The target is a bacterial FkbM domain-containing methyltransferase: MRRPAKLLAILRVTSYRNALLRNGVAAAVEHREGLQTLTLRTVVDVGANRGQFALFALHTFPTANIVSFEPLEIPAARFRRVFAKEPRVTLHHAALGPETGQSTMHVSGHDDSSSLLPITATQRELFHGTGEVRTETVRTGPLAEFLDADSIEEPALLKLDVQGFELEALRACGDLLKKFTYVCAEGSFIELYEGQVLADDLIAWLRERGYELVRSYGGYSDEQGRKIQEDMLFQRAVSRS

The starting design is a 75-residue minibinder with three helices: DDDLFDDPDNSPGNREPSRLMRQLVRYLQNPNPSPEERREMRELLRRILAAGGDTDFTDDEIERLLSRVMDVWNS

Here is the predicted structure of the unmutated complex.
Amino acid sequence: MRRPAKLLAILRVTSYRNALLRNGVAAAVEHREGLQTLTLRTVVDVGANRGQFALFALHTFPTANIVSFEPLEIPAARFRRVFAKEPRVTLHHAALGPETGQSTMHVSGHDDSSSLLPITATQRELFHGTGEVRTETVRTGPLAEFLDADSIEEPALLKLDVQGFELEALRACGDLLKKFTYVCAEGSFIELYEGQVLADDLIAWLRERGYELVRSYGGYSDEQGRKIQEDMLFQRAVSRS
Amino acid sequence: DDDLFDDPDNSPGNREPSRLMRQLVRYLQNPNPSPEERREMRELLRRILAAGGDTDFTDDEIERLLSRVMDVWNS
Repeated sequence: MRRPAKLLAILRVTSYRNALLRNGVAAAVEHREGLQTLTLRTVVDVGANRGQFALFALHTFPTANIVSFEPLEIPAARFRRVFAKEPRVTLHHAALGPETGQSTMHVSGHDDSSSLLPITATQRELFHGTGEVRTETVRTGPLAEFLDADSIEEPALLKLDVQGFELEALRACGDLLKKFTYVCAEGSFIELYEGQVLADDLIAWLRERGYELVRSYGGYSDEQGRKIQEDMLFQRAVSRS
Repeated sequence: DDDLFDDPDNSPGNREPSRLMRQLVRYLQNPNPSPEERREMRELLRRILAAGGDTDFTDDEIERLLSRVMDVWNS
């Protein structure tokens, strides 16, 4: 979605305007293209940052409970302010990972480019100002540490925006992965973070677990028109049982 | 140029906000607007919000909103 269309879409919705005005949070309306036709009872929002996607999801999926994960304190504090009086939204101050513990987060000059993986020179060249400016120790754990299977009402969406840590976050779902009717993950076609699993390998991993890619949308292309990354929506095949 | 605002909600009731938004975008091309340019941008933003039914913004609230709009534009 182009910047003028995004801004107009935000200004048309009262909750989006209020979040932008009072808290400086711009709803992630670019996801309308890929997600607006879904009917959801649960959204698990991993890499929530300041609540840009949670704000979009809260408006777009009126029957859904939103469970968000954000490991960094500054964006998490902003998230808490935006959703302070919202009973459908819960925040966990943690990253999803396969092991319980603490990990080092590489904090970017642009908060939404921070990652559990080191930032590459390629990322810095393509997206100026995104280089690491500090680190932060964050809580990490598998999804089952935070949610029971029964709390994930279907249809459910798992949204992953963890800046290169998508496969590890998927592994961190364990047996709970099968509760998600949909998975939405940002796929990269180049290594923006050291050790980042690329789009083809994400697609293959999810296919092995019964998820098919049903839609690609949004994303970023370089000046030569080469696709760098895109949003990918996967759907679980209906149970054969 | 009407194709700059590819908005799926382009009903007759939405044309005025799209036109006002095109005017605001012209100002947003300058990352360092003059005080006069900022006044024009605040007036455009107020008109955009009024066309959407929101008329209860103080001068301070409009100034904060403009600053956040500029932050989104430059991010």

The site lies in the target's largely helical N-terminal stretch. There P4, L7, L8, L11, L20 and L21 offer nonpolar surface, interspersed with positively charged arginines such as R2, R3, R12 and R17. Every structure and every effect on binding described here comes from computation, not from experiment. Each variant is made from the incumbent, the best design so far, and ranked against it.

What happens with R to G at position 68 and V to L at position 69? Both sit in the binder's third helix. R68 hydrogen-bonds to the backbone of target L20 and L21 and rests against L20 and G24, though it lies near the like charge of target R78. Binder V69 touches target L7. The variant ranks worse than the starting design, and it cannot be placed reliably on the target. Glycine has no side chain to make those hydrogen bonds and may loosen the helix, but either mutation could be responsible.

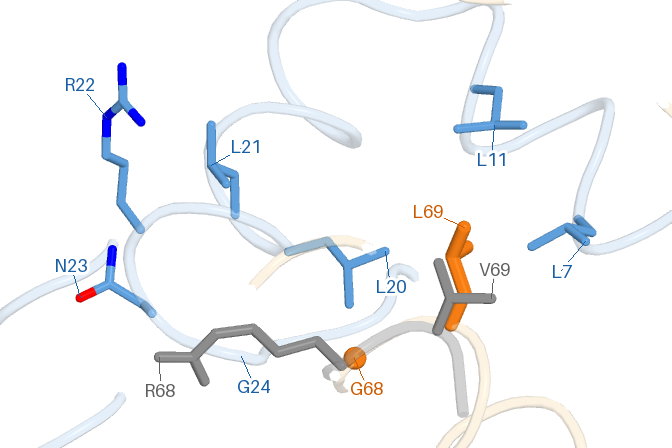
R to G at position 68 and V to L at position 69, with old side chains gray, new ones orange, and target residues including L7, L20, L21 and G24 blue. Throughout, dashed lines are the polar contacts of just the one model drawn; the text counts only contacts that most of the models share.

How does D to M at position 7 fare? In the binder's opening loop, D7 forms a salt bridge with target R12. This variant ranks worse. Its position on the target is uncertain, but uncharged methionine cannot form the salt bridge, which is a likely cost.

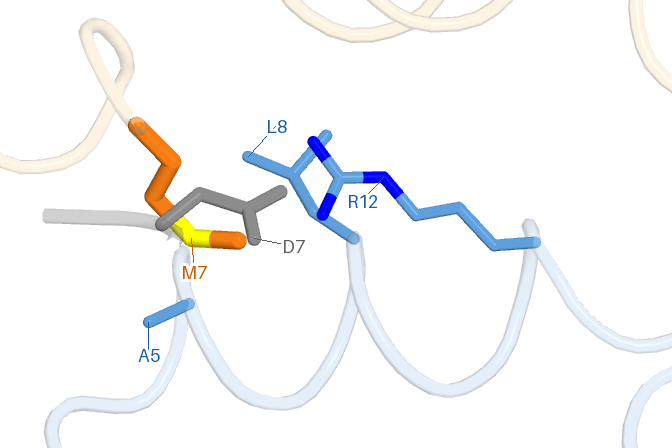
D to M at position 7, with target A5, L8 and R12.

What about R to F at position 68? This changes only the arginine that reaches the backbone of target L20 and L21. The result ranks worse, with no dependable model of the complex. A phenyl ring cannot donate arginine's hydrogen bonds, and that loss may outweigh any relief from repulsion by target R78.

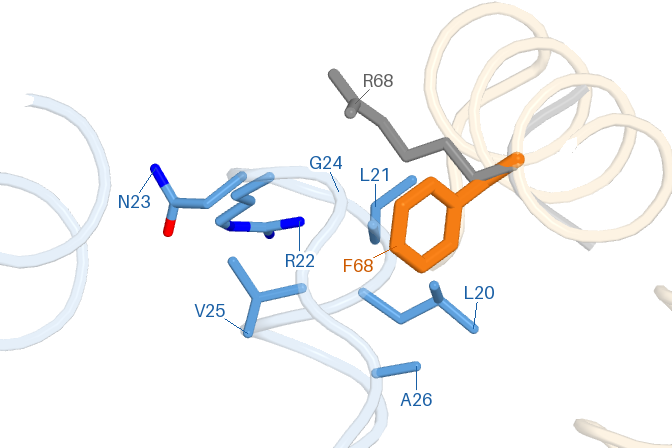
R to F at position 68, laid onto the earlier design's pose, with target L20 through A26.

What does D to W at position 7 do? The aspartate paired with target R12 gives way to a large aromatic residue, and the variant ranks worse. Its contacts cannot be read with confidence. Methionine and tryptophan both lack the negative charge, which suggests that the charge is useful in the starting design.

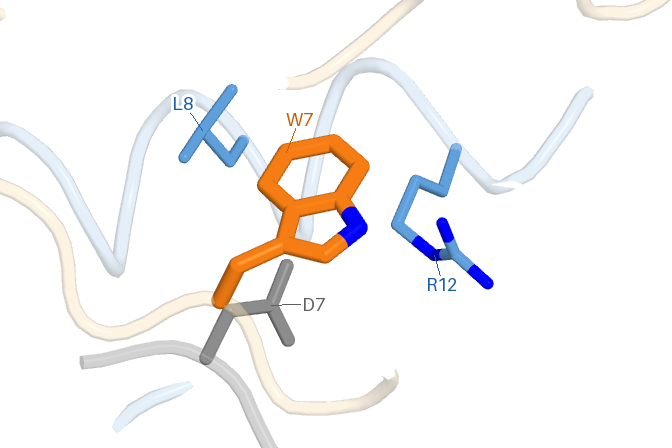
D to W at position 7, with target L8 and R12.

How does the design respond to F to V at position 57? F57, in the loop between the binder's second and third helices, lies against target L21. With valine the design ranks worse, and the prediction settles on no clear arrangement. The smaller side chain may offer too little nonpolar bulk at this edge of the interface.

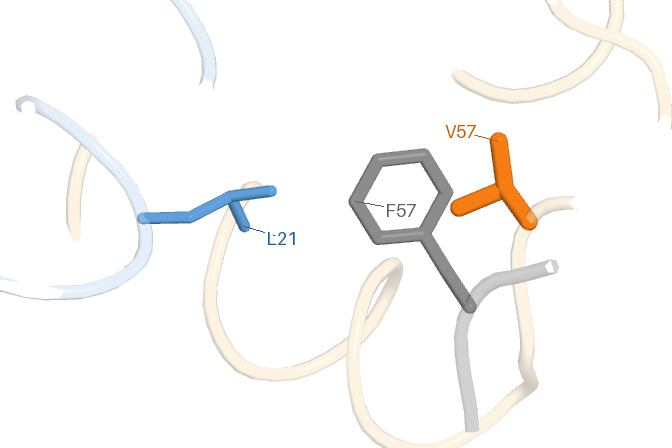
F to V at position 57, with target L21.

What follows from W to R at position 73 and S to K at position 75? Late in the binder's third helix, W73 covers target R3 and P4 and makes a backbone hydrogen bond to R3, which the terminal S75 just brushes. The pair ranks worse, leaving the binding geometry unresolved. Losing the broad ring and adding two positive charges near a target arginine could each hurt, and their effects are not separated.

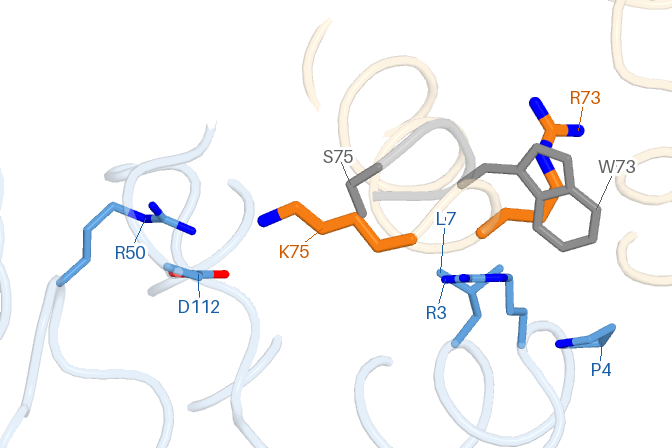
W to R at position 73 and S to K at position 75, with target R3, P4, L7, R50 and D112.

What comes of I to M at position 48? In the binder's second helix, I48 only grazes target L11. The variant ranks worse and has no trustworthy placement, so the starting design remains the incumbent. So marginal a contact does not explain the result.

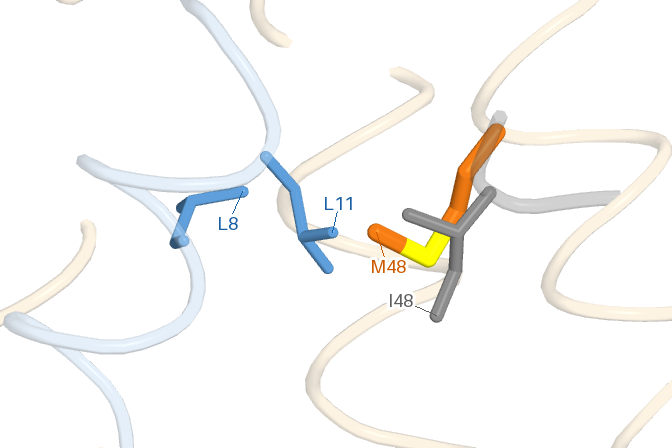
I to M at position 48, with target L8 and L11.

How does G to Y at position 52 compare? G52, also in the binder's second helix, has no consistent contact with the target. The variant ranks far better and becomes the incumbent. Y52 lies across target L8, L11 and R12, probably filling space that glycine leaves empty with a ring suited to both leucine and the hydrocarbon stem of arginine. Binder L49 shifts from target R17 to L11, and binder R64 meets target L21 while F57 leaves it. The salt bridge from binder D7 to target R12 disappears, so this arrangement apparently manages without it.

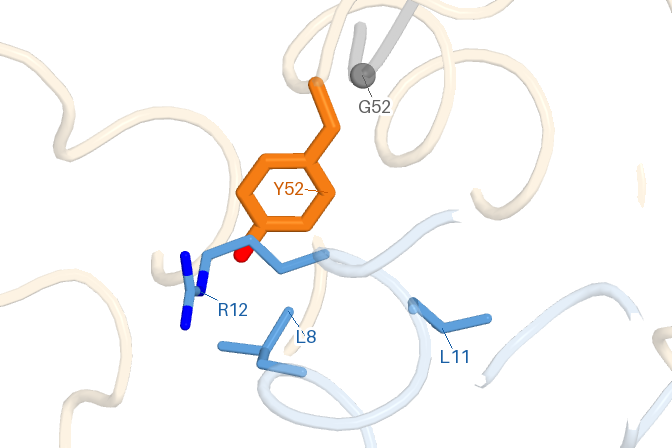
G to Y at position 52, with target L8, L11 and R12.

What is the effect of Y to G at position 52 with D to Y at position 54? Y52 covers target L8, L11 and R12, while D54, in the following loop, leans on target R17 and forms a salt bridge with it. This combination ranks far worse, and no reliable complex emerges. It removes both the helpful ring and a charge pair, and a tyrosine two positions along evidently does not compensate.

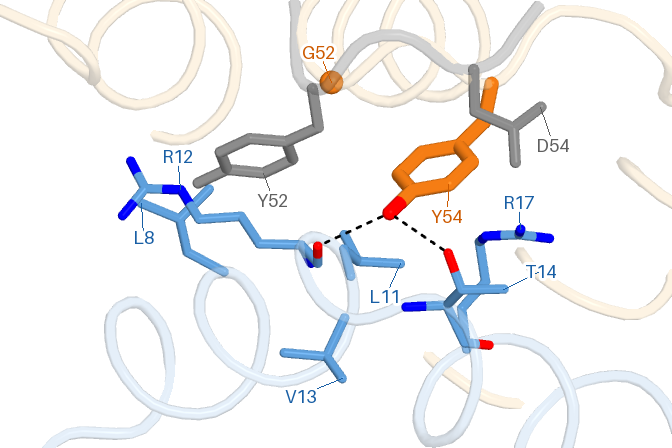
Y to G at position 52 and D to Y at position 54, with target residues including L8, L11, R12 and R17.

What about S to V at position 18 and M to I at position 21? In the binder's first helix, S18 scarcely reaches target L8, whereas M21 spans P4, L7 and L8. The variant ranks far worse. V18 meets L8, and I21 touches L8 and L11 but neither P4 nor L7. Binder F57 regains target L21, but binder L45 and L49 lose target L11, and D54 no longer leans on target R17. Methionine's flexible reach may be missed, or two beta-branched residues may sit poorly in the helix.

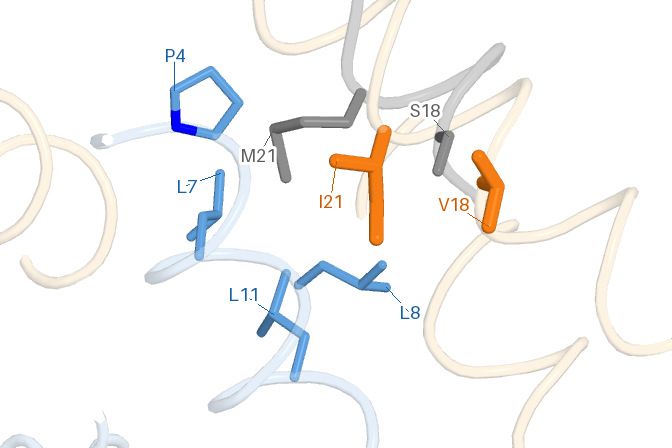
S to V at position 18 and M to I at position 21, with target P4, L7, L8 and L11.

How do P to W at position 17 and S to W at position 18 fare? Both original residues make only glancing contact with target L8. With two tryptophans the design ranks far worse. Its placement is doubtful, so crowding by the adjacent large rings is only a plausible guess at the cause.

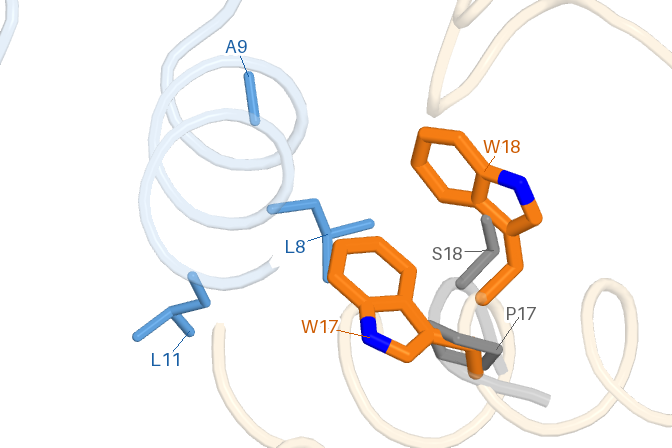
P to W at position 17 and S to W at position 18, laid onto the earlier design's pose, with target L8, A9 and L11.

What happens with L to V at position 28 and R to N at position 68? L28, in the binder's first helix, skims target L7. In the incumbent, R68 hydrogen-bonds to the backbone of target L20 and lies along L20 and G24. The result ranks far worse. V28 has no lasting target contact, and N68 bonds to the backbone of both L20 and L21 and touches L20, but not G24. Binder L4 and F57 gain contacts, while L49 loses target L11. Hydrogen bonds alone may be insufficient at position 68, though the smaller residue at 28 could also be responsible.

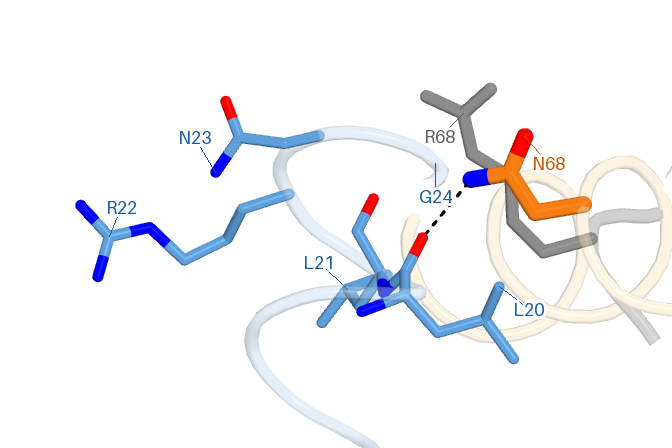
R to N at position 68, with target L20 through G24.

What do P to A at position 17 and S to K at position 18 do? These are again the first-helix residues at the fringe of target L8. The variant ranks better, and both mutations join Y52 in the new incumbent. A17 still hardly meets L8, but K18 rests against it. Binder L49 and F57 now touch target R17, while Y52 loses target L11. Lysine's slender stem may cover the leucine without crowding, and alanine may favor the helix, but neither mutation is tested alone.

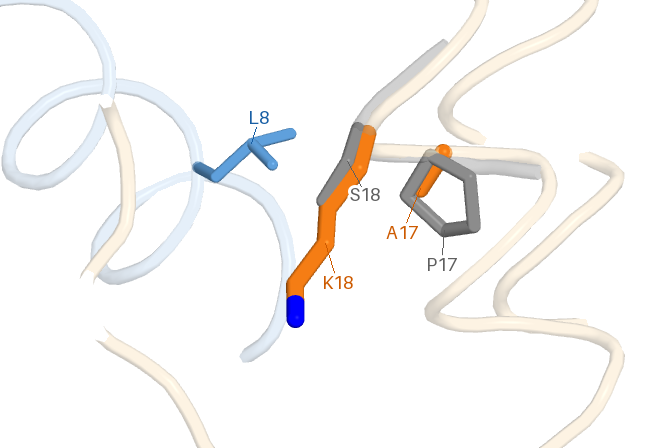
P to A at position 17 and S to K at position 18, with target L8.

How does the design respond to R to F at position 64 and L to W at position 65? In the binder's third helix, R64 touches target L21, and L65 nestles among target L11, R17, L20 and L21. The aromatic pair ranks far worse. Both new residues keep the same partners, but binder L45 loses target L11, and L49 and F57 lose target R17. Binder D9 and Y52 gain contacts with target R12 and L11, respectively. The larger rings may push neighboring parts of the binder out of place.

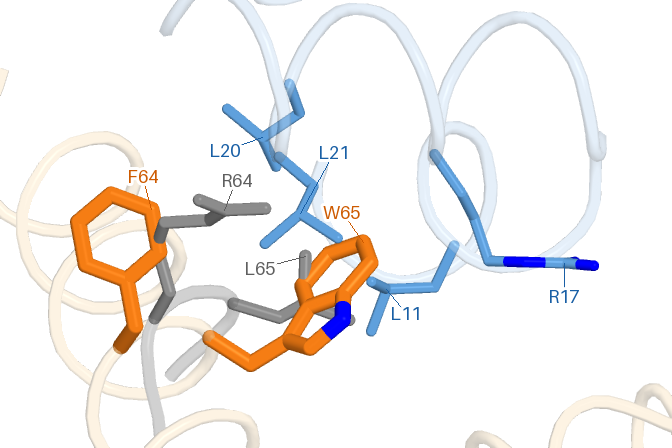
R to F at position 64 and L to W at position 65, with target L11, R17, L20 and L21.

What comes of L to W at position 4? L4, in the binder's opening loop, sits against target R2. The variant ranks about the same, and the incumbent stays. W4 keeps R2 and adds target P4, but extra contact from this peripheral loop seems to count for little.

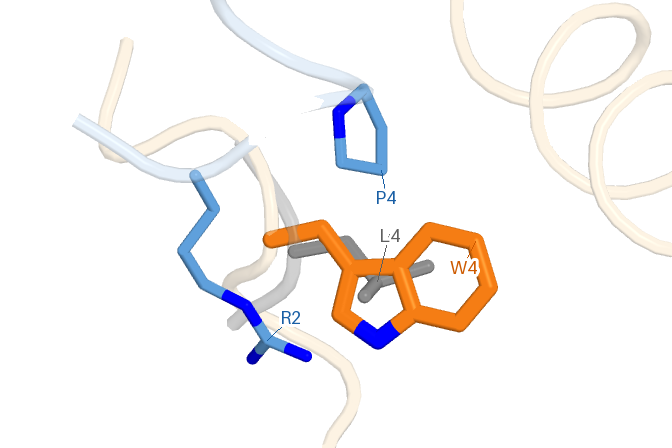
L to W at position 4, with target R2 and P4.

How does F to L at position 57 compare? In the incumbent, this loop phenylalanine lies against target R17. The ranking is essentially unchanged, so F57 is retained. L57 also reaches R17, although binder L49 and D54 stop resting on it, and binder R68 gains a hydrogen bond to the backbone of target L21. Leucine may supply enough bulk where valine does not, though the two are tested in different backgrounds.

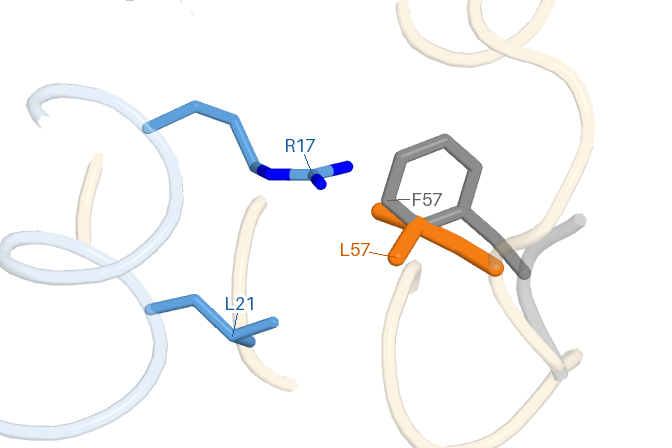
F to L at position 57, with target R17 and L21.

What does R to F at position 68 do alongside A17, K18 and Y52? Here R68 bonds to the backbone of target L20 and touches L20 and G24. The variant ranks far worse. F68 stays against L20 but has neither the hydrogen bond nor the G24 contact. Binder Y52 and F57 gain contacts, while L45, L49 and R64 each lose one. As in the starting design, a nonpolar ring appears unable to replace arginine's long reach and polar tip.

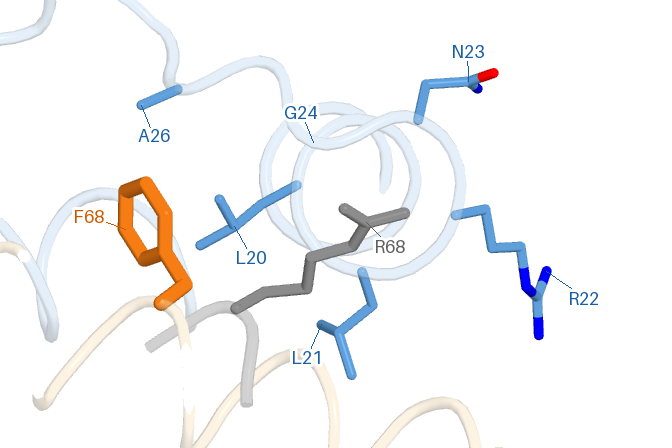
R to F at position 68, with target L20 through G24 and A26.

The best design overall carries P to A at position 17, S to K at position 18 and G to Y at position 52. It ranks far better than the start, and its interface is predicted with confidence.

Its sequence is: DDDLFDDPDNSPGNREAKRLMRQLVRYLQNPNPSPEERREMRELLRRILAAYGDTDFTDDEIERLLSRVMDVWNS

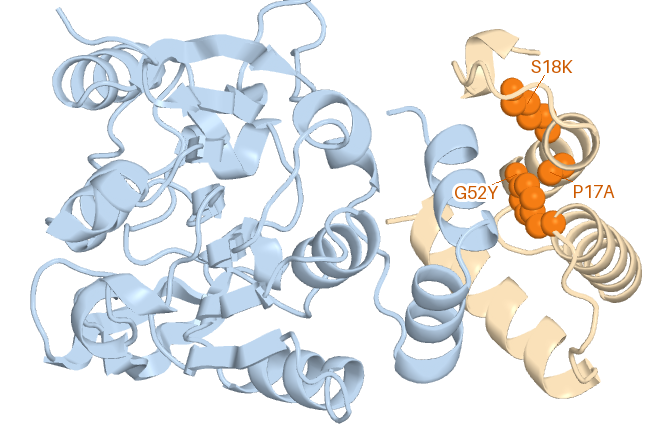
The whole final complex, with the target pale blue, the binder pale orange, and the side chains that differ from the start as orange spheres.

What, then, does this target want from a binder? The predictions favor well-fitted nonpolar cover for its leucines and proline, with acidic partners for its arginines. The clearest gain is tyrosine at binder position 52, which in the final model rests on target R12. Binder M21 covers target L7 and L8, L65 sits among target L11, R17, L20 and L21, and W73 covers target R3, P4 and L7. Alanine and lysine are favored as a pair at 17 and 18, and position 57 accepts phenylalanine or leucine. Among the polar contacts, binder D9 and D54 form salt bridges with target R12 and R17, and arginine is preferred at 68, where it bonds to the backbone of target L20.

The predictions disfavor phenylalanine at 68 and, in the starting background, valine at 57, methionine at 48 and nonpolar replacements for D7. With less certainty about which mutation is responsible, they also argue against paired large rings at 17 and 18 or at 64 and 65, beta-branched residues at 18 and 21, and positive charges at 73 and 75. Added bulk appears most useful where the interface has room for it, as at position 52.